# Editing an antibody Fv against a Dictyostelium lipid transfer protein

Target, putative phosphatidylglycerol/phosphatidylinositol transfer protein 2 from Dictyostelium discoideum: DIWSNCGPNEKFKITSVSIVPDPPVKGKLITISGSGVLGENLTSGQVAILVKFGLITLINEKKDICTLPGSPYKCPIKEGEYSHTINFTIPEAAPNGKYTGHVSVTDQESSEIACIDVTLTL

Starting Fv: VH: QVQLVQSGAEVKKPGASVKVSCKASGYTFTDYYMHWVRQAPGQGLEWMGRIYPNDGDTKYAPRLQDRVTMTRDTSTSTVYMELSSLRSEDTAVYYCARSDDPPLDYWGQGTTVTVSS VL: DVVMTQSPLSLPVTLGQPASISCKSSQSLYNPFELLRKNWFQQRPGQSPRRLIYWGMQRDSGVPDRFSGSGSGTDFTLKISRVEAEDVGVYYCMQSFEYPYTFGQGTRLEIK

The site combined largely hydrophobic strand residues (F53, I56 to I59, F88 to I90, Y99 and L122) with loop residues K26 and P91 to N96.

Binder residues carry HC or LC, for heavy or light chain, and all others belong to the target. Numbering is sequential along each chain. Each mutant was made from the parent, the best design at that point. All structures and binding changes were computed by a model, and none was measured.

## LC F33L and LC R37W

The first mutant edited two CDR-L1 positions whose contacts were unknown, because the starting Fv could not be placed reliably on the target. It scored below the parent. Its own placement was also uncertain, leaving no structural explanation.

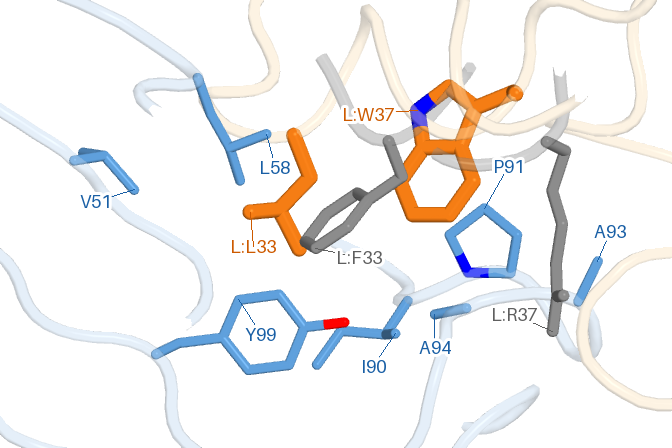
LC F33L and LC R37W near target I90, P91 and A93, with old side chains gray, new ones orange and target residues blue. Here and below, any dashes link polar atoms that lie close in one sampled model; the description keeps to bonds found in a majority of the models.

## LC P32L and LC R37W

The same tryptophan was paired with leucine in place of a CDR-L1 proline, again without known contacts. The calculation disfavored the pair, and no dependable pose emerged. LC R37W was common to both setbacks but was never tested alone.

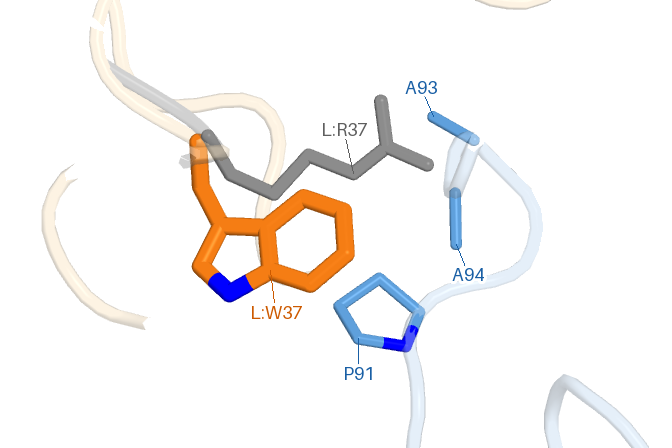
LC R37W near target P91, A93 and A94, with the old binder laid onto the new pose.

## HC P53T and LC F97L

These edits replaced a CDR-H2 proline and a CDR-L3 phenylalanine, neither with an established partner. The mutant underperformed in silico. Its position on the target remained unresolved, and so did the cause.

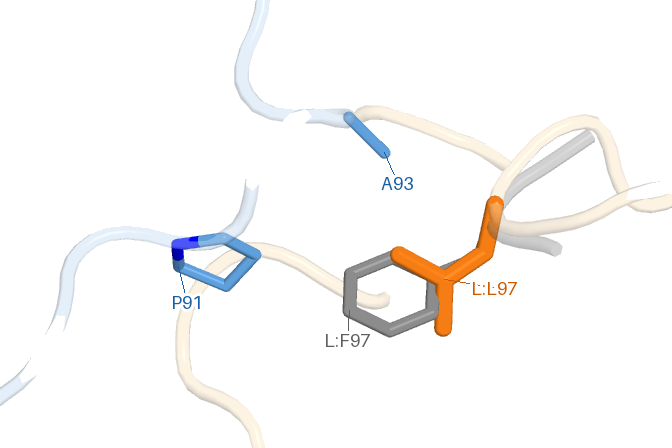
LC F97L beside target P91 and A93.

## LC R37L and LC F97L

Still working from the unplaced starting Fv, this mutant put leucines in CDR-L1 and CDR-L3. Predicted affinity increased, and it became the parent.

A credible pose appeared, with LC L37 against P91 and A93, and LC L97 against P91. This small nonpolar patch plausibly suited leucine better than charged arginine or bulky tryptophan, although neither edit was isolated.

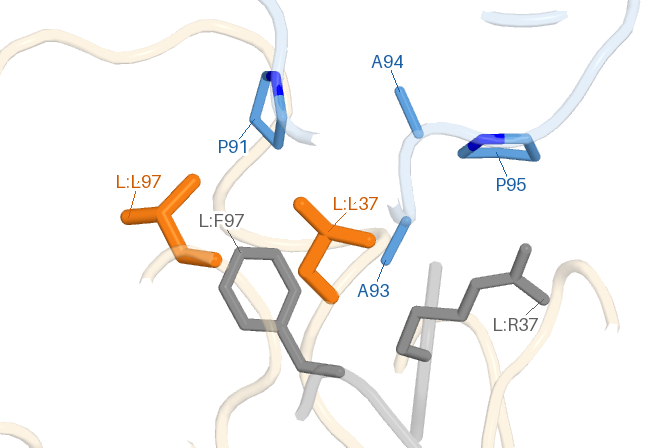
LC R37L and LC F97L with target P91, A93, A94 and P95.

## HC D101N

In CDR-H3, HC D101 formed a salt bridge with K26, touched P95 and hydrogen-bonded to the N96 backbone. Its neutral counterpart, asparagine, scored level with the parent and was not kept. Only the P95 contact survived, suggesting that the two polar interactions brought little net benefit.

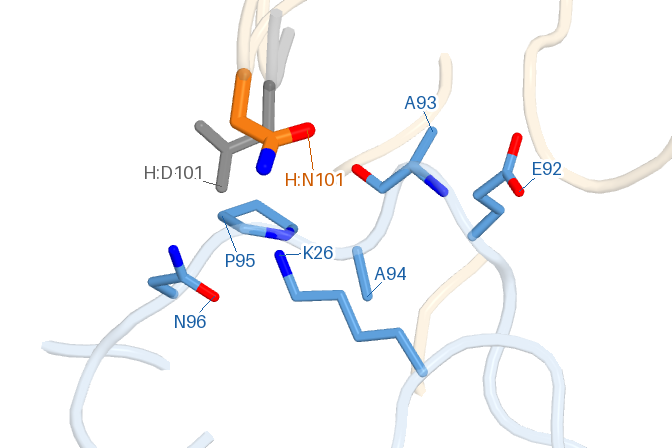
HC D101N near target K26, P95 and N96.

## LC L36W

Tryptophan replaced LC L36, which nestled among F53, I56, L58, P95 and target Y99. This single edit was inferior by the score, and the pose became unreliable. The double ring was probably too large for a hydrophobic space that leucine already filled.

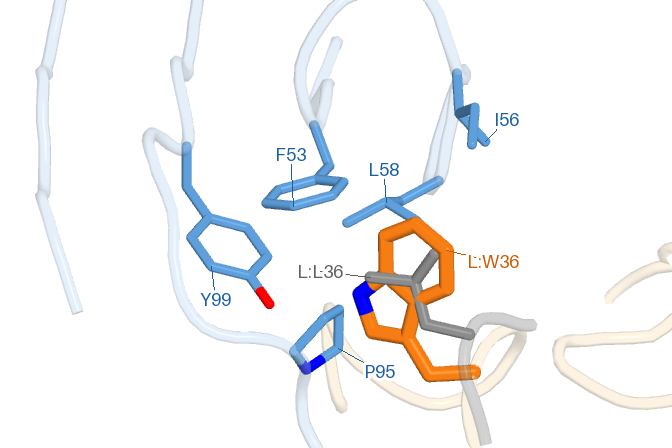
LC L36W among target F53, I56, L58, P95 and Y99.

## LC L35K and LC Y99F

LC L35 only grazed I56, T57 and L58, while LC Y99 lay against E92 and hydrogen-bonded to it. The mutant outperformed the parent in silico, and both edits were carried forward.

LC K35 made a hydrogen bond to the T57 backbone, and LC F99 stayed against E92 without the hydroxyl. Lysine may have turned a marginal contact into a useful polar one, but the credit could not be divided.

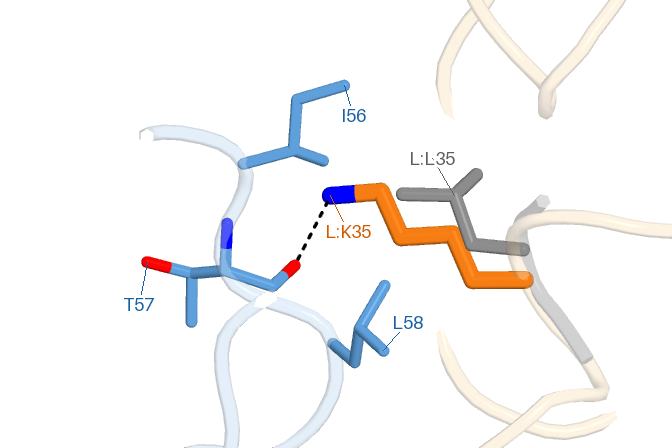
LC L35K alongside target I56, T57 and L58.

## LC Y30R

Arginine replaced a CDR-L1 tyrosine that rested on I59. The result scored slightly above the parent and succeeded it.

LC R30 found no lasting partner on the target, but LC F33 gained contact with F88. The benefit may therefore have been indirect, through a small adjustment of the loop.

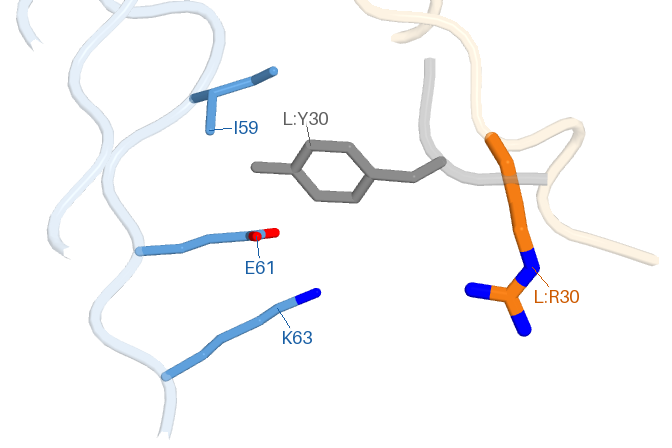
LC Y30R near target I59, E61 and K63.

## LC N31I and LC W55Y

LC N31 hydrogen-bonded to the T89 backbone, and LC W55 in CDR-L2 covered F53, I56 and P95. With both replaced, predicted affinity decreased.

LC I31 touched P91 instead, and LC Y55 no longer reached I56. LC P32 picked up V51 and L58, but both it and LC F33 left F88, and the HC D101 salt bridge broke. Losing a backbone anchor, shrinking the aromatic ring, or both could have unsettled the interface.

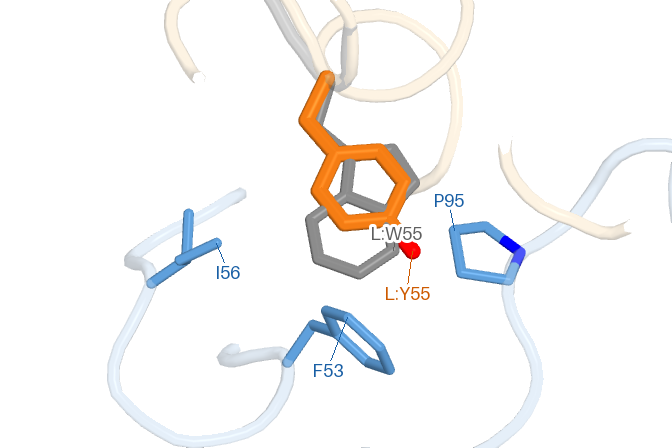
LC W55Y with target F53, I56 and P95.

## HC Y33K and HC D101N

HC Y33 in CDR-H1 leaned on E92, while HC D101 engaged K26, P95 and N96. The calculation had no clear preference between mutant and parent, so the parent stayed.

HC K33 added a salt bridge to E92, HC N101 touched only A94, and HC P103 reached A93. Meanwhile, LC W55 and LC M57 lost I56. Gains and losses may have cancelled.

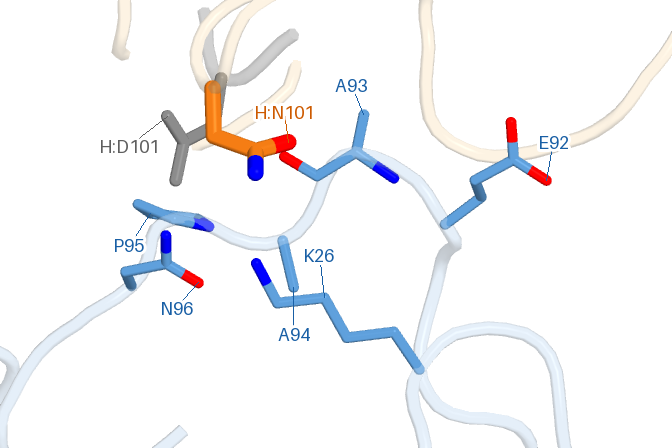
HC D101N near target K26, E92 and A94.

## LC K35I and LC L37R

These edits removed the lysine bonded to the T57 backbone and restored arginine where leucine met P91 and A93. The mutant scored far below the parent and could not be docked with confidence.

Returning a charge to the nonpolar patch was a likely cause, consistent with the unplaced starting Fv. The loss of the lysine's hydrogen bond may also have contributed.

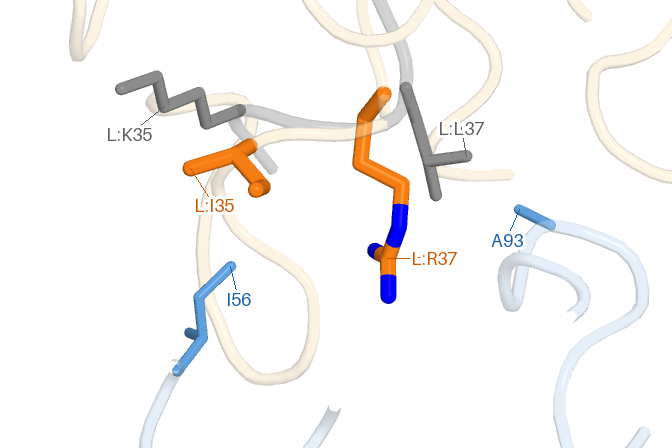
LC K35I and LC L37R near target I56 and A93, with the old binder laid onto the new pose.

## HC D101N on the later parent

This edit was tried alone again, now alongside the inherited LC R30, LC K35 and LC F99. The aspartate still contacted K26, P95 and N96. Predicted affinity was essentially unchanged, and the parent was retained.

HC N101 settled against A93 and A94, HC P103 gained A93, and LC P32 and LC F33 lost F88. Once more, the K26 salt bridge appeared dispensable.

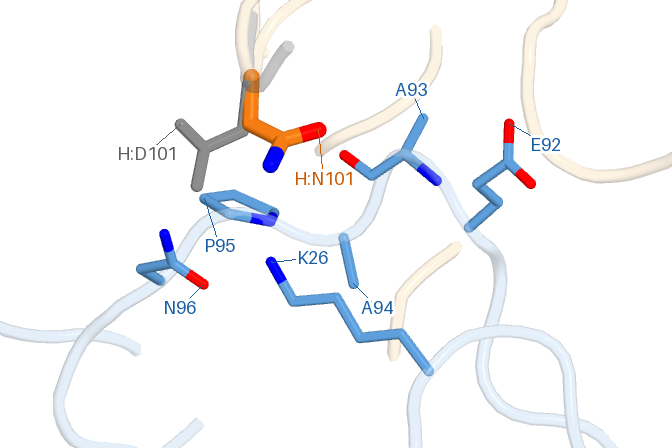
HC D101N with target K26, A93, A94 and N96.

## LC F33I and LC L36W

LC F33 contacted F88, I90, P91, A94, target Y99 and L122, while LC L36 met F53, I56, L58 and P95. Editing both was strongly disfavored by the calculation.

No trustworthy pose remained. LC L36W had already been harmful alone, and removing the broadly engaged phenyl ring may have compounded the damage.

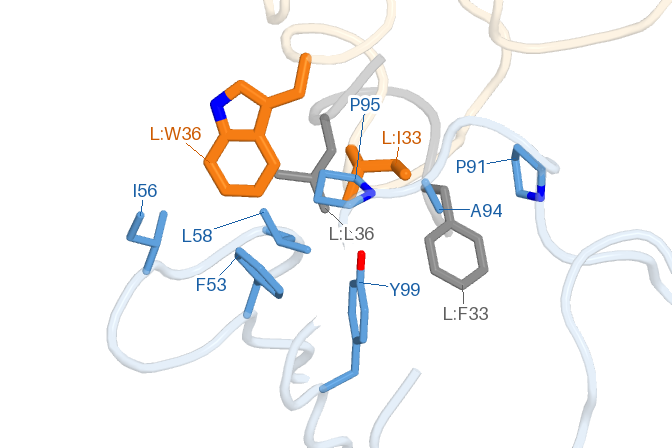
LC F33I and LC L36W among target F53, L58, P91, P95 and Y99.

## HC R50K and HC D101H

Both original residues formed salt bridges, HC R50 in CDR-H2 with E92 and HC D101 with K26. The mutant underperformed in silico by a wide margin.

HC K50 kept its bridge, whereas HC H101 traded the aspartate's partners for contact with A93 and a hydrogen bond to its backbone. HC Y33 lost E92, while LC N31 gained F88 and LC L36 gained target Y99. Since asparagine had given up K26 harmlessly, the contacts did not readily explain so large a drop. Histidine's bulk or lysine's shorter reach may have mattered.

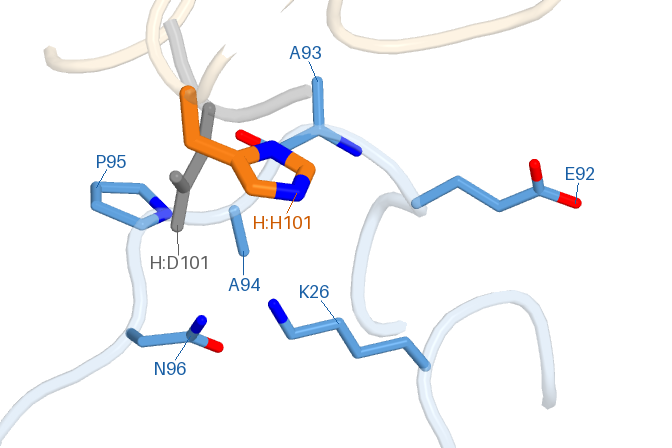
HC D101H near target K26, E92 and A93.

## The final design and what the target wants

The best design carried LC Y30R, LC L35K, LC R37L, LC F97L and LC Y99F, with the HC unchanged. It scored far above the start, and its predicted interface was moderately confident.

Final Fv: VH: QVQLVQSGAEVKKPGASVKVSCKASGYTFTDYYMHWVRQAPGQGLEWMGRIYPNDGDTKYAPRLQDRVTMTRDTSTSTVYMELSSLRSEDTAVYYCARSDDPPLDYWGQGTTVTVSS VL: DVVMTQSPLSLPVTLGQPASISCKSSQSLRNPFEKLLKNWFQQRPGQSPRRLIYWGMQRDSGVPDRFSGSGSGTDFTLKISRVEAEDVGVYYCMQSLEFPYTFGQGTRLEIK

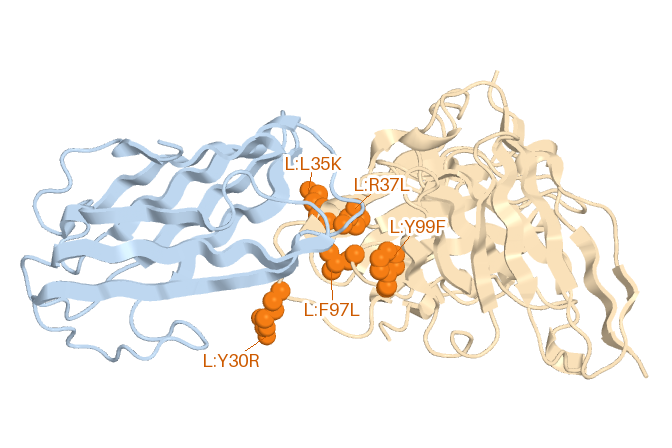
The final complex, with the target pale blue, the binder pale orange and side chains that differ from the start as orange spheres.

The predictions favored an interface carried by CDR-L1, with hydrophobic side chains sized to their patches. LC F33 spanned the surface around F88 and I90, LC L36 and LC W55 covered F53, I56 and P95, and leucines at LC 37 and LC 97 met P91. Around that core, polar LC N31 and LC K35 bonded to the backbone of T89 and T57. E92 was held by HC R50 and flanked by aromatic HC Y33 and LC F99, while HC 101 accepted either aspartate or asparagine.

The clearest thing to avoid was tryptophan at LC 36. On the weaker evidence of paired edits, the predictions also argued against arginine or tryptophan at LC 37, an aliphatic residue at LC 33, LC N31I with LC W55Y, and HC R50K with HC D101H.